# Nanobody substitutions against the TonB energy transducer

The target is the energy transducer TonB from Dysgonomonas, possibly a single domain of it.

Target sequence: MRSMFFYLFFYIAIICNAQTNGNVLITTEPMPTYPGGESALYSFIEKNLEYPKSVQKQGIEGQVVVQFNIAPNGEVVNVRIKEGLESSCDSAVVRMVKMMPKWIPVNKNRLSDEFTLPVIFKLKSE

Starting nanobody, numbered sequentially rather than by an antibody scheme: QVQLVESGGGLVQVGGSLRLSCVVSGSSIDYYTLGWYRQAPGKRREMVADITYVDITTYAGSVKGRFTISRDNAKKTSYLQMNNVKPEDTGVYYCRLLFLREYWGQGTQVTVSS

Computed backbone of the complex, before any changes:
């Protein structure tokens, strides 16, 4: 009887500690925002992404994953490709990200944490 | 805050089937690319499947024709249907959520036994 109750309390304590210690905090620090929010960012991508004609003719679709940081003055910096699709698509994404307006910074004293943005190349069905 | 919780892992026999789920809290998933990755002991984490918010899917060659990724934006859930599993499918499976930031779950163990 005493050992059985001891194991039950011990299990409850372990579960509570495990739930509070690891799974909650990826980051609590606020990040810079794109002016006008996520919908404005999506509209910017739609308007400014160049889908190379040669890639379209080959029927190549997919995503390019680009990474960048936001400087304290809101400028996009450190633009690099994490996951490529095709070299001309990758270059088009880098050019587009470099055309972004200044973002709204949160910390005026340091570079933002890294952003990771999927950019989709999809052929129009009609 | 965004949290990802995988479920559906466990022991499965060679040739069997298993469905993994990843439930997202703290955000919608409407604009996100959803992914499943796996890691076997002593190996690097590798991509298994991705699905974009416009339903373009990509699969690792080793799982094509056997695994299917899907999404339910209303339930904020990603699914990986694993069919005809093989011993080399053993590992910890992680879901990934990607738009502006990259979020990972804690993983769910899949063990394929003979």
């Amino acid at each position: 009887m005493r050992s059985m109750f001891f194991y039950l309390f011990f299990y409850i304590a372990i579960i509570c500690n495990a739930q509070t210690n690891g799974n909650v905090l990826i980051t609590t620090e606020p990040m810079p925002t794109y002016p006008g929010g996520e919908s404005a960012l999506y509209s910017f991508i739609e308007k400014n992404l160049e889908y190379p004609k040669s890639v379209q003719k080959q029927g190549i679709e997919g995503q390019v994953v680009v990474q960048f940081n936001i400087a304290p003055n809101g400028e996009v910096v450190n633009v690099r490709i994490k996951e490529g699709l095709e070299s001309s698509c990758d270059s088009a994404v880098v050019r587009m990200v470099k055309m972004m307006p200044k973002w709204i910074p949160v910390n005026k004293n340091r570079l933002s944490d890294e952003f990771t943005l999927p950019v989709i190349f999809k052929l129009k069905s009609e | 805050q965004v949290q990802l919780v995988e479920s559906g892992g466990g022991l499965v026999q060679v040739g069997g089937s298993l469905r993994l789920s990843c439930v997202v809290s703290g955000s919608s998933i409407d604009y996100y690319t959803l992914g499943w990755y796996r890691q076997a002991p002593g190996k690097r984490r590798e991509m298994v499947a991705d699905i974009t918010y416009v339903d373009i899917t990509t699969y690792a060659g080793s799982v094509k024709g056997r695994f299917t990724i899907s999404r339910d934006n209303a339930k904020k859930t990603s699914y990986l249907q694993m069919n005809n599993v093989k011993p080399e499918d053993t590992g910890v499976y992680y879901c990934r959520l990607l738009f502006l930031r990259e979020y990972w779950g804690q993983g769910t163990q899949v063990t394929v036994s003979s």

All structures and binding outcomes here are computed predictions, not measurements.

## 1. F99L

Binder Phe99, in CDR3, rests against target Glu38 and Leu117. Introducing F99L lowers the predicted affinity relative to the starting design, our current lead. Leucine keeps target Glu38 and picks up Tyr42 but loses Leu117. The larger ring probably does a better job of bridging the target's helix and the strand beside it.

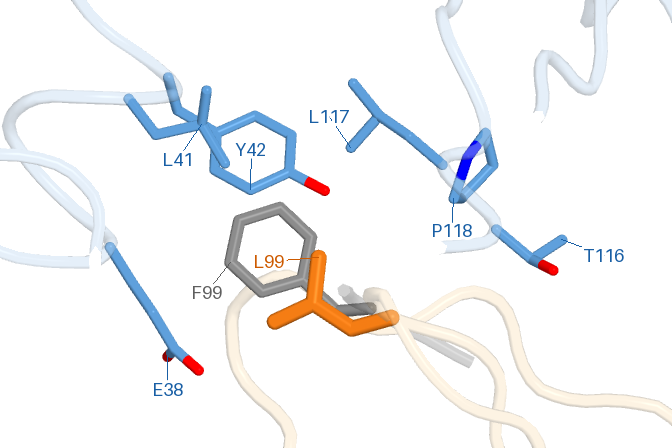
F99L near target Glu38, Tyr42 and Leu117, with the old side chain gray, the new one orange and target residues blue. Each close-up shows one of several predicted models, with close polar atoms joined by dashes; the text counts only contacts that most of the models share.

## 2. R101F

Binder Arg101, also in CDR3, touches target Met31. For R101F, the computed effect on binding is about neutral, and the lead stands. The ring keeps target Met31 and adds Phe115, a sensible hydrophobic pairing that brings no clear benefit.

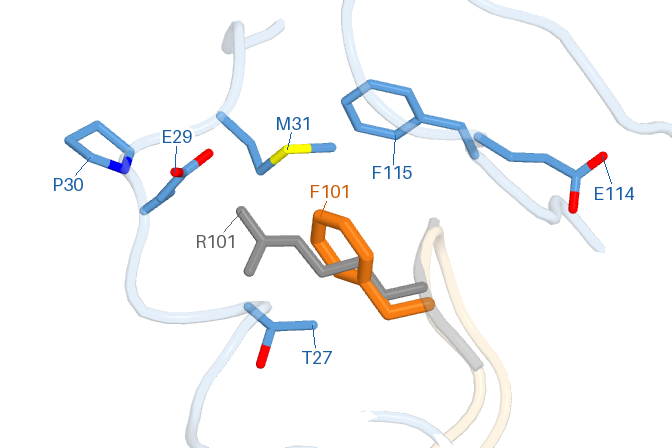
R101F beside target Met31 and Phe115.

## 3. T52G, R96Y and L100D

Binder Thr52, in CDR2, contacts target Ile120. In CDR3, Arg96 forms a salt bridge with target Glu83 near the like-charged Lys82, while Leu100 lies against target Leu41 and Phe115 and shares a backbone hydrogen bond with Thr116.

This mutant is predicted to bind far less tightly than the current lead, and no reliable docking emerges. Losing a salt bridge or putting a carboxylate among hydrophobic residues could each be costly, but the effects cannot be separated.

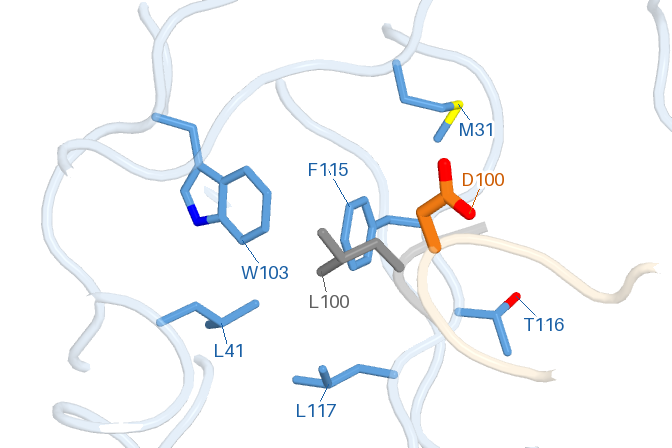
L100D near target Leu41, Phe115 and Thr116.

## 4. D55G

Binder Asp55 sits in CDR2 with no persistent target contact. The prediction flags D55G as making little difference to affinity, so aspartate stays. Glycine makes no lasting contact either, which suggests this side chain contributes little to the interface.

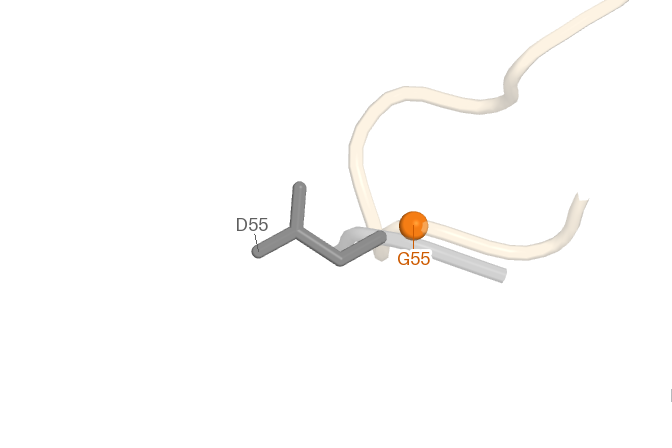
D55G, with no target residue close enough to draw.

## 5. E102D

Binder Glu102, in CDR3, forms a salt bridge with target Lys82. For the E102D mutant, modelled affinity declines, and the lead is kept. Aspartate carries the same charge but holds no stable contact. Being one methylene shorter, it probably cannot reach the lysine.

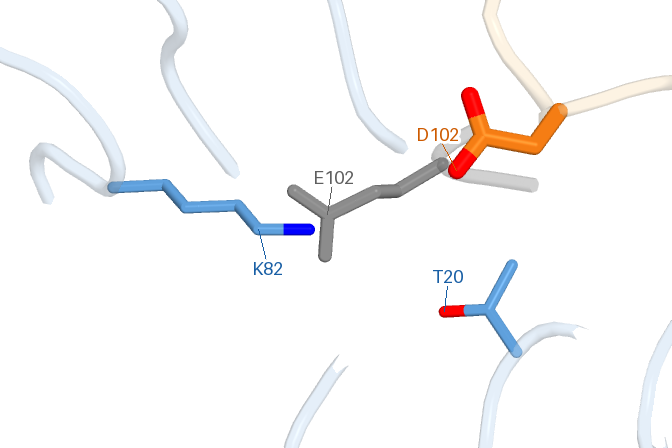
E102D near target Lys82.

## 6. L98V

Binder Leu98, in CDR3, lies across target strand residues Val65, Thr116 and Pro118. The binder with L98V underperforms the current lead in predicted binding. Valine retains target Thr116 and Pro118 but loses Val65, and the pose shifts. The position seems to need a side chain long enough to reach that target valine.

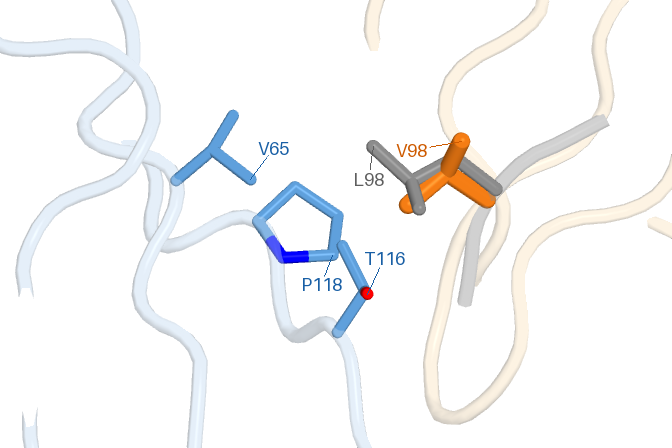
L98V with target Val65, Thr116 and Pro118.

## 7. T33Q, Y53F and L98I

Binder Thr33, in CDR1, hydrogen-bonds to target Gln63 and touches Pro118. Binder Tyr53, in CDR2, contacts target Tyr42 and Ile120, and Leu98 covers target Val65, Thr116 and Pro118.

Introducing these substitutions sharply lowers the expected affinity, leaving no trustworthy model of the complex. Two are conservative, so the longer glutamine may be disrupting the fit at target Gln63, although it is not tested alone.

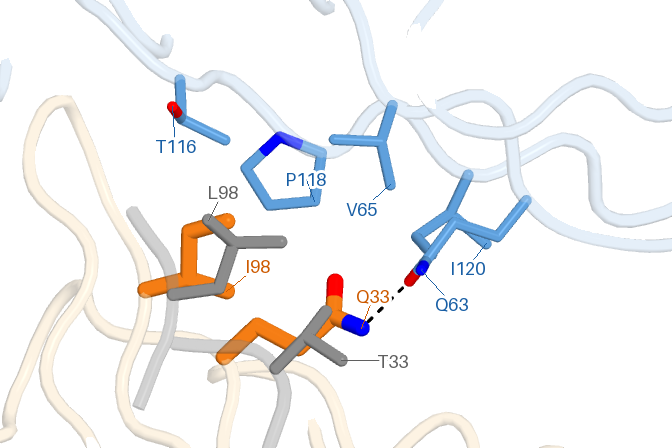
L98I and T33Q near target Gln63, Val65 and Pro118.

## 8. L98P and F99G

Binder Leu98 and Phe99 together cover target Val65, Glu38 and the stretch from Thr116 to Pro118. For this pair, the computed verdict on binding is strongly unfavorable, and the binder's placement becomes uncertain. Two large hydrophobic side chains are lost, and proline followed by glycine may also reshape CDR3.

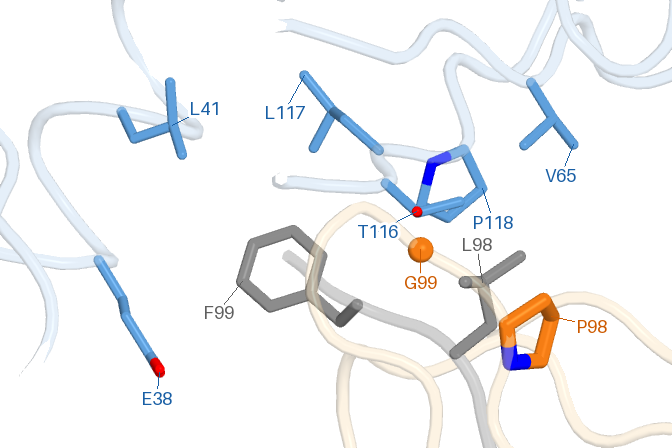
F99G and L98P overlaid on the lead's pose, near target Glu38, Val65 and Leu117.

## 9. Y53I, I56R and R96I

In CDR2, binder Tyr53 meets target Tyr42 and Ile120, and Ile56 meets target Glu61 and Lys122. Binder Arg96 pairs with target Glu83.

The mutant is predicted to bind much more weakly than the current lead, with no convincing binding mode. Like mutant 3, it removes the arginine's salt bridge, which is suggestive, but each carries two other substitutions.

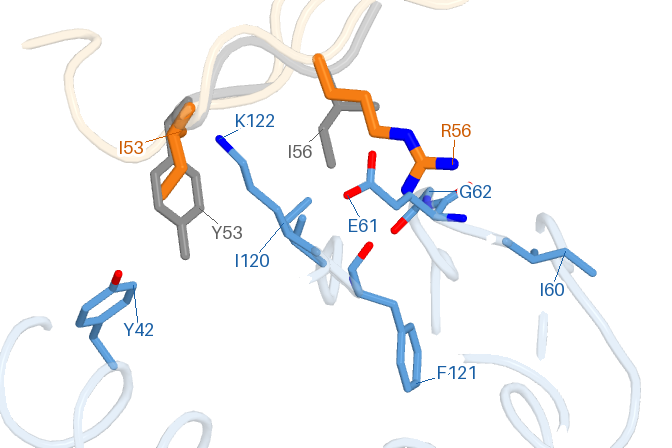
I56R and Y53I overlaid on the lead's pose, near target Tyr42, Glu61, Ile120 and Lys122.

## 10. Y53L

Here binder Tyr53, which touches target Tyr42 and Ile120, changes alone. Y53L is flagged as roughly neutral for predicted affinity, and the lead stands. Leucine keeps both contacts, so this patch apparently needs hydrophobic surface without requiring a ring or hydroxyl.

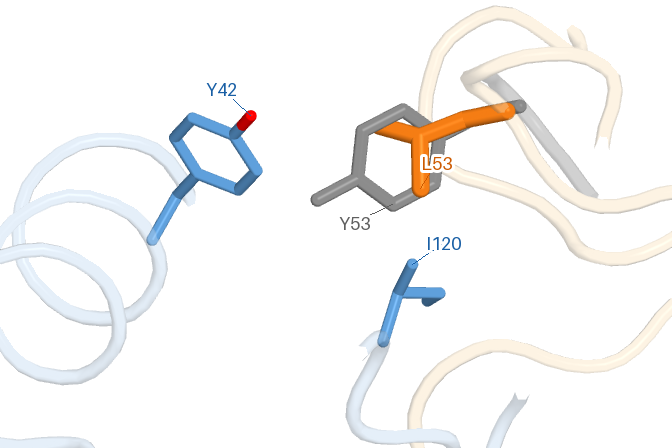
Y53L with target Tyr42 and Ile120.

## 11. L100S

Binder Leu100 contacts target Leu41 and Phe115, and its backbone hydrogen-bonds to that of target Thr116. For the L100S mutant, predicted affinity improves greatly, and it becomes the current lead.

Serine keeps the backbone bond and target Phe115 but gives up Leu41. Binder Phe99 now reaches both target Leu41 and Phe115, Val54 gains target Ile120, and Arg96 no longer crowds target Lys82, though Leu98 loses target Pro118. The smaller side chain probably leaves room for the neighboring ring to seat more fully.

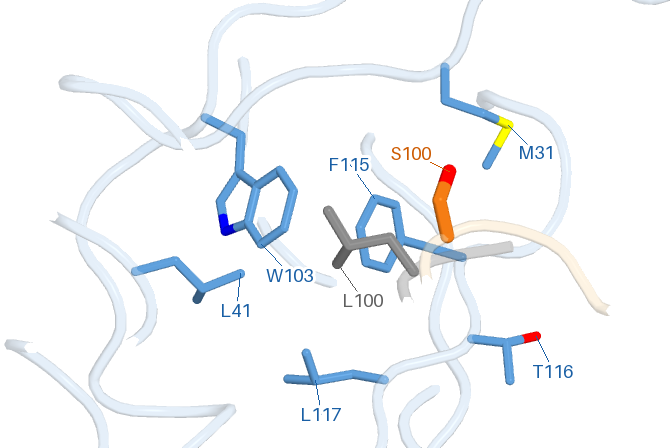
L100S near target Leu41, Phe115 and Thr116.

## 12. Y31L and Y53M

In the current lead, binder Tyr31 of CDR1 lies against target Glu38 and Tyr42, with a backbone hydrogen bond to the latter. Binder Tyr53 contacts target Tyr42 and Ile120. The double mutant is predicted to outbind the lead, and both substitutions carry forward.

Both new side chains keep their packing partners, although the hydrogen bond goes. Binder Thr52 gains target Gln63, while Phe99 loses target Phe115. These contacts do not reveal which substitution helps.

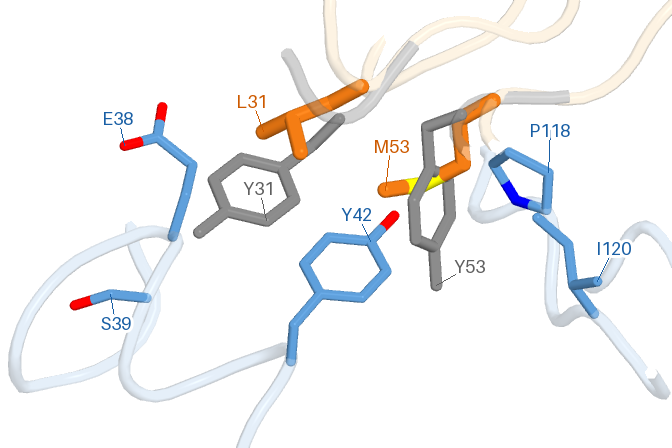
Y31L and Y53M near target Glu38, Tyr42 and Ile120.

## 13. M53Y

Binder Met53 touches target Tyr42 and Ile120, and this mutant restores tyrosine while keeping Leu31. Introducing M53Y lowers the modelled affinity, so methionine stays.

Tyrosine has the same partners, but binder Phe99 trades target Tyr42 for Phe115. The reversion isolates a benefit from methionine in this background, perhaps because its flexible chain fits more closely between the target's helix and strand.

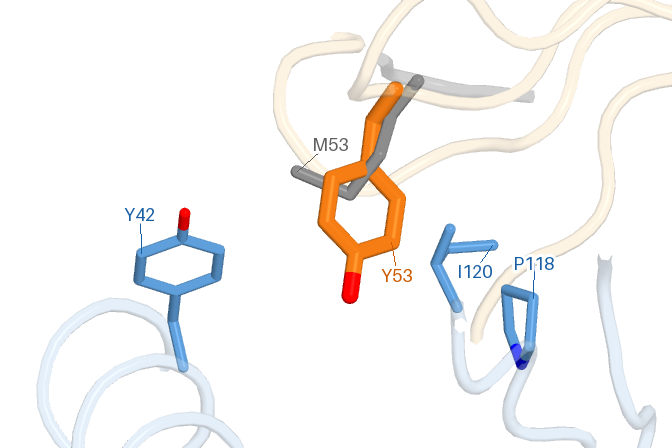
M53Y with target Tyr42, Pro118 and Ile120.

## 14. L31W and I56H

Binder Leu31 contacts target Glu38 and Tyr42, while Ile56 contacts target Glu61, Gly62 and Lys122. The computed effect of this pair on binding is close to neutral, and neither is retained. Tryptophan adds target Ser39, and histidine loses target Lys122. Both positions may be tolerant, or a gain and a loss may cancel.

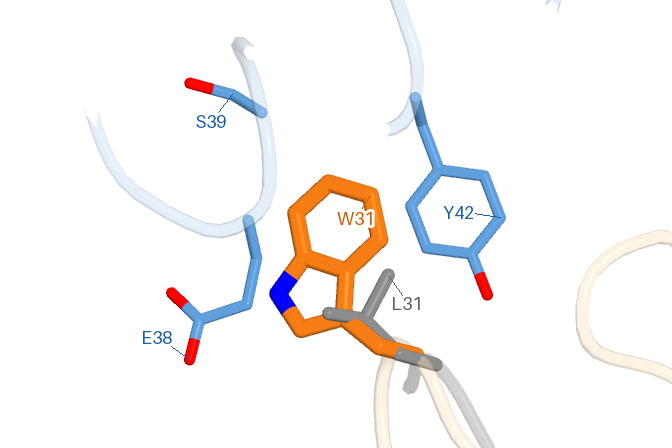
L31W against target Glu38, Ser39 and Tyr42.

## 15. L98I

In the current lead, binder Leu98 touches only target Val65. The L98I mutant is expected to bind about as tightly, so leucine remains. Isoleucine keeps target Val65 and adds Thr116. Since valine lost that first contact in mutant 6, length appears to matter more than branching, though the backgrounds differ.

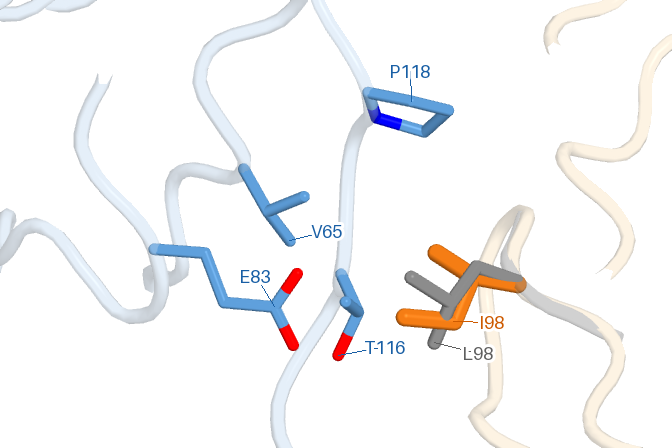
L98I near target Val65 and Thr116.

## 16. R101K and Y103S

By now binder Arg101 contacts target Thr28 and Met31, hydrogen-bonds to the target's Glu29 backbone and forms a salt bridge with its Asp113. Binder Tyr103, at the end of CDR3, has no consistent target contact.

The prediction flags a large affinity loss for this pair, and no dependable pose is found. Lysine may not reproduce the guanidinium's multiple interactions, or the tyrosine may support the loop from within the nanobody.

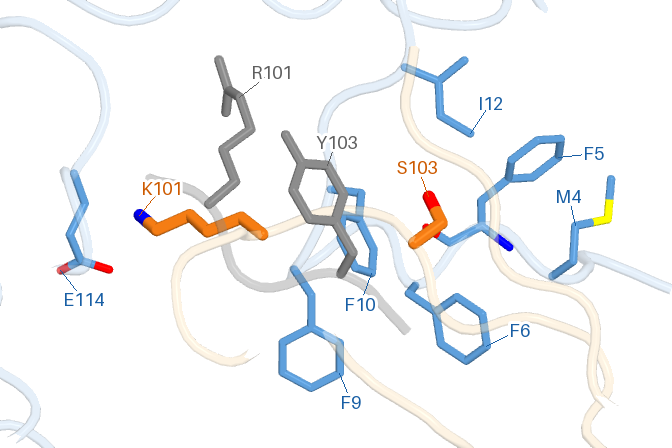
R101K and Y103S overlaid on the lead's pose, with target Phe5, Phe9 and Glu114 among the residues drawn.

## 17. I29S, L31Y and T58K

Binder Ile29 in CDR1 and Thr58 in CDR2 make no lasting target contacts, while Leu31 touches target Glu38 and Tyr42. For this mutant, predicted affinity improves, and it becomes the current lead.

Binder Ser29 hydrogen-bonds to target Glu38, the restored Tyr31 keeps leucine's partners, and Phe99 regains target Phe115. Binder Lys58 makes no stable contact. A hydroxyl beside the target's carboxylate is a plausible source of the gain, but no mutant isolates it.

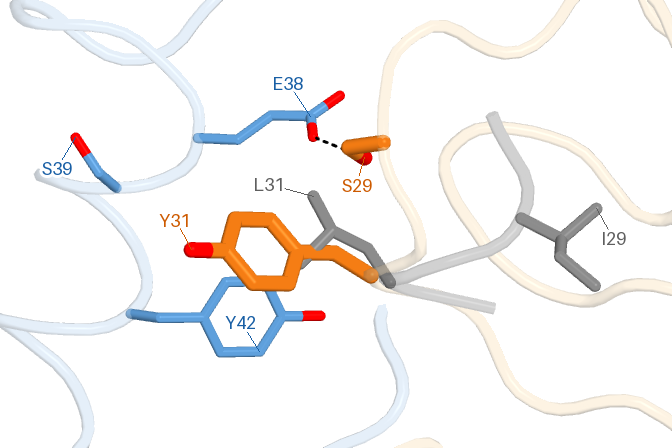
L31Y and I29S near target Glu38, Ser39 and Tyr42.

## 18. S100E and R101I

Binder Ser100 touches target Phe115 and pairs with the Thr116 backbone, while Arg101 engages target Thr28, Glu29, Met31 and Asp113. The double mutant falls far below the current lead in predicted binding.

Glutamate keeps serine's contacts and adds target Met31, but isoleucine only grazes target Glu114 and Thr116. Losing the arginine's network and placing a negative charge against hydrophobic residues could both contribute.

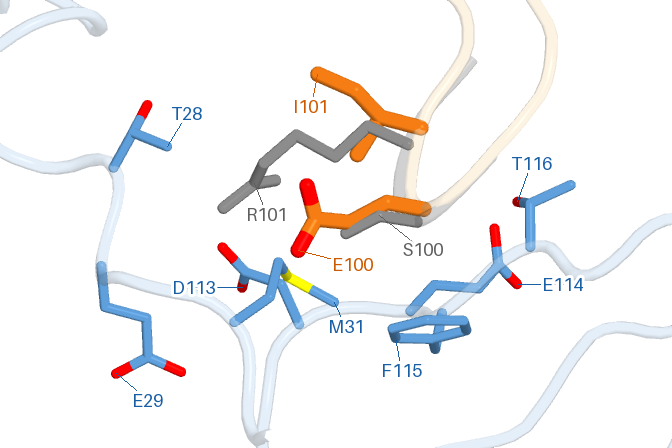
R101I and S100E near target Met31, Asp113 and Phe115.

## What the predictions favor against TonB

Mutant 17 is the best design overall, with a confidently modelled interface and far better predicted binding than the start. It carries I29S, Y53M, T58K and L100S.

Final sequence: QVQLVESGGGLVQVGGSLRLSCVVSGSSSDYYTLGWYRQAPGKRREMVADITMVDITKYAGSVKGRFTISRDNAKKTSYLQMNNVKPEDTGVYYCRLLFSREYWGQGTQVTVSS

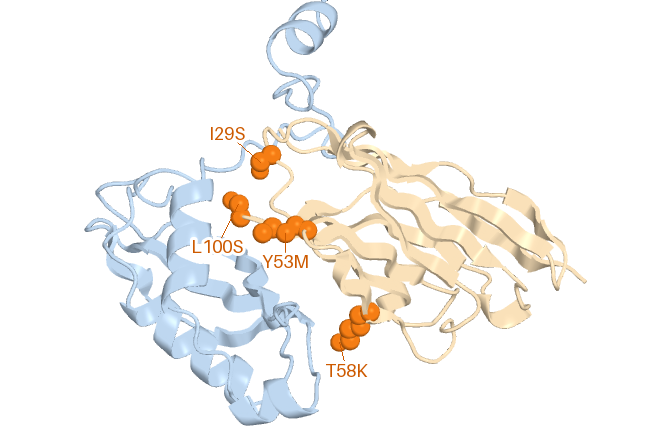
The final complex, with the target pale blue, the binder pale orange and side chains that differ from the start as orange spheres.

The predictions center on CDR3. They favor a large aromatic at binder position 99, covering target Glu38, Leu41, Tyr42, Phe115 and Leu117. Beside it, they favor a small serine at 100, with its backbone paired to target Thr116, and leucine or isoleucine at 98 to reach target Val65.

Around that core, binder Glu102 pairs with target Lys82, Arg96 with target Glu83, and Arg101 with target Asp113. Only the glutamate's salt bridge is tested in isolation. Phenylalanine is tolerated at 101 in the starting design, where the arginine has yet to form its network.

In CDR2, methionine is preferred to tyrosine at 53 against target Tyr42 and Ile120, while binder Val54 and Ile56 contact target Lys122. In CDR1, Ser29 and Thr33 supply hydrogen bonds to target Glu38 and Gln63, and position 31 appears to accept several bulky side chains.

The predictions argue against shortening binder residues 98, 99 or 102. More tentatively, since the evidence comes from combined substitutions, they disfavor acidic residues at 100, glutamine at 33 and removing either arginine's salt bridge.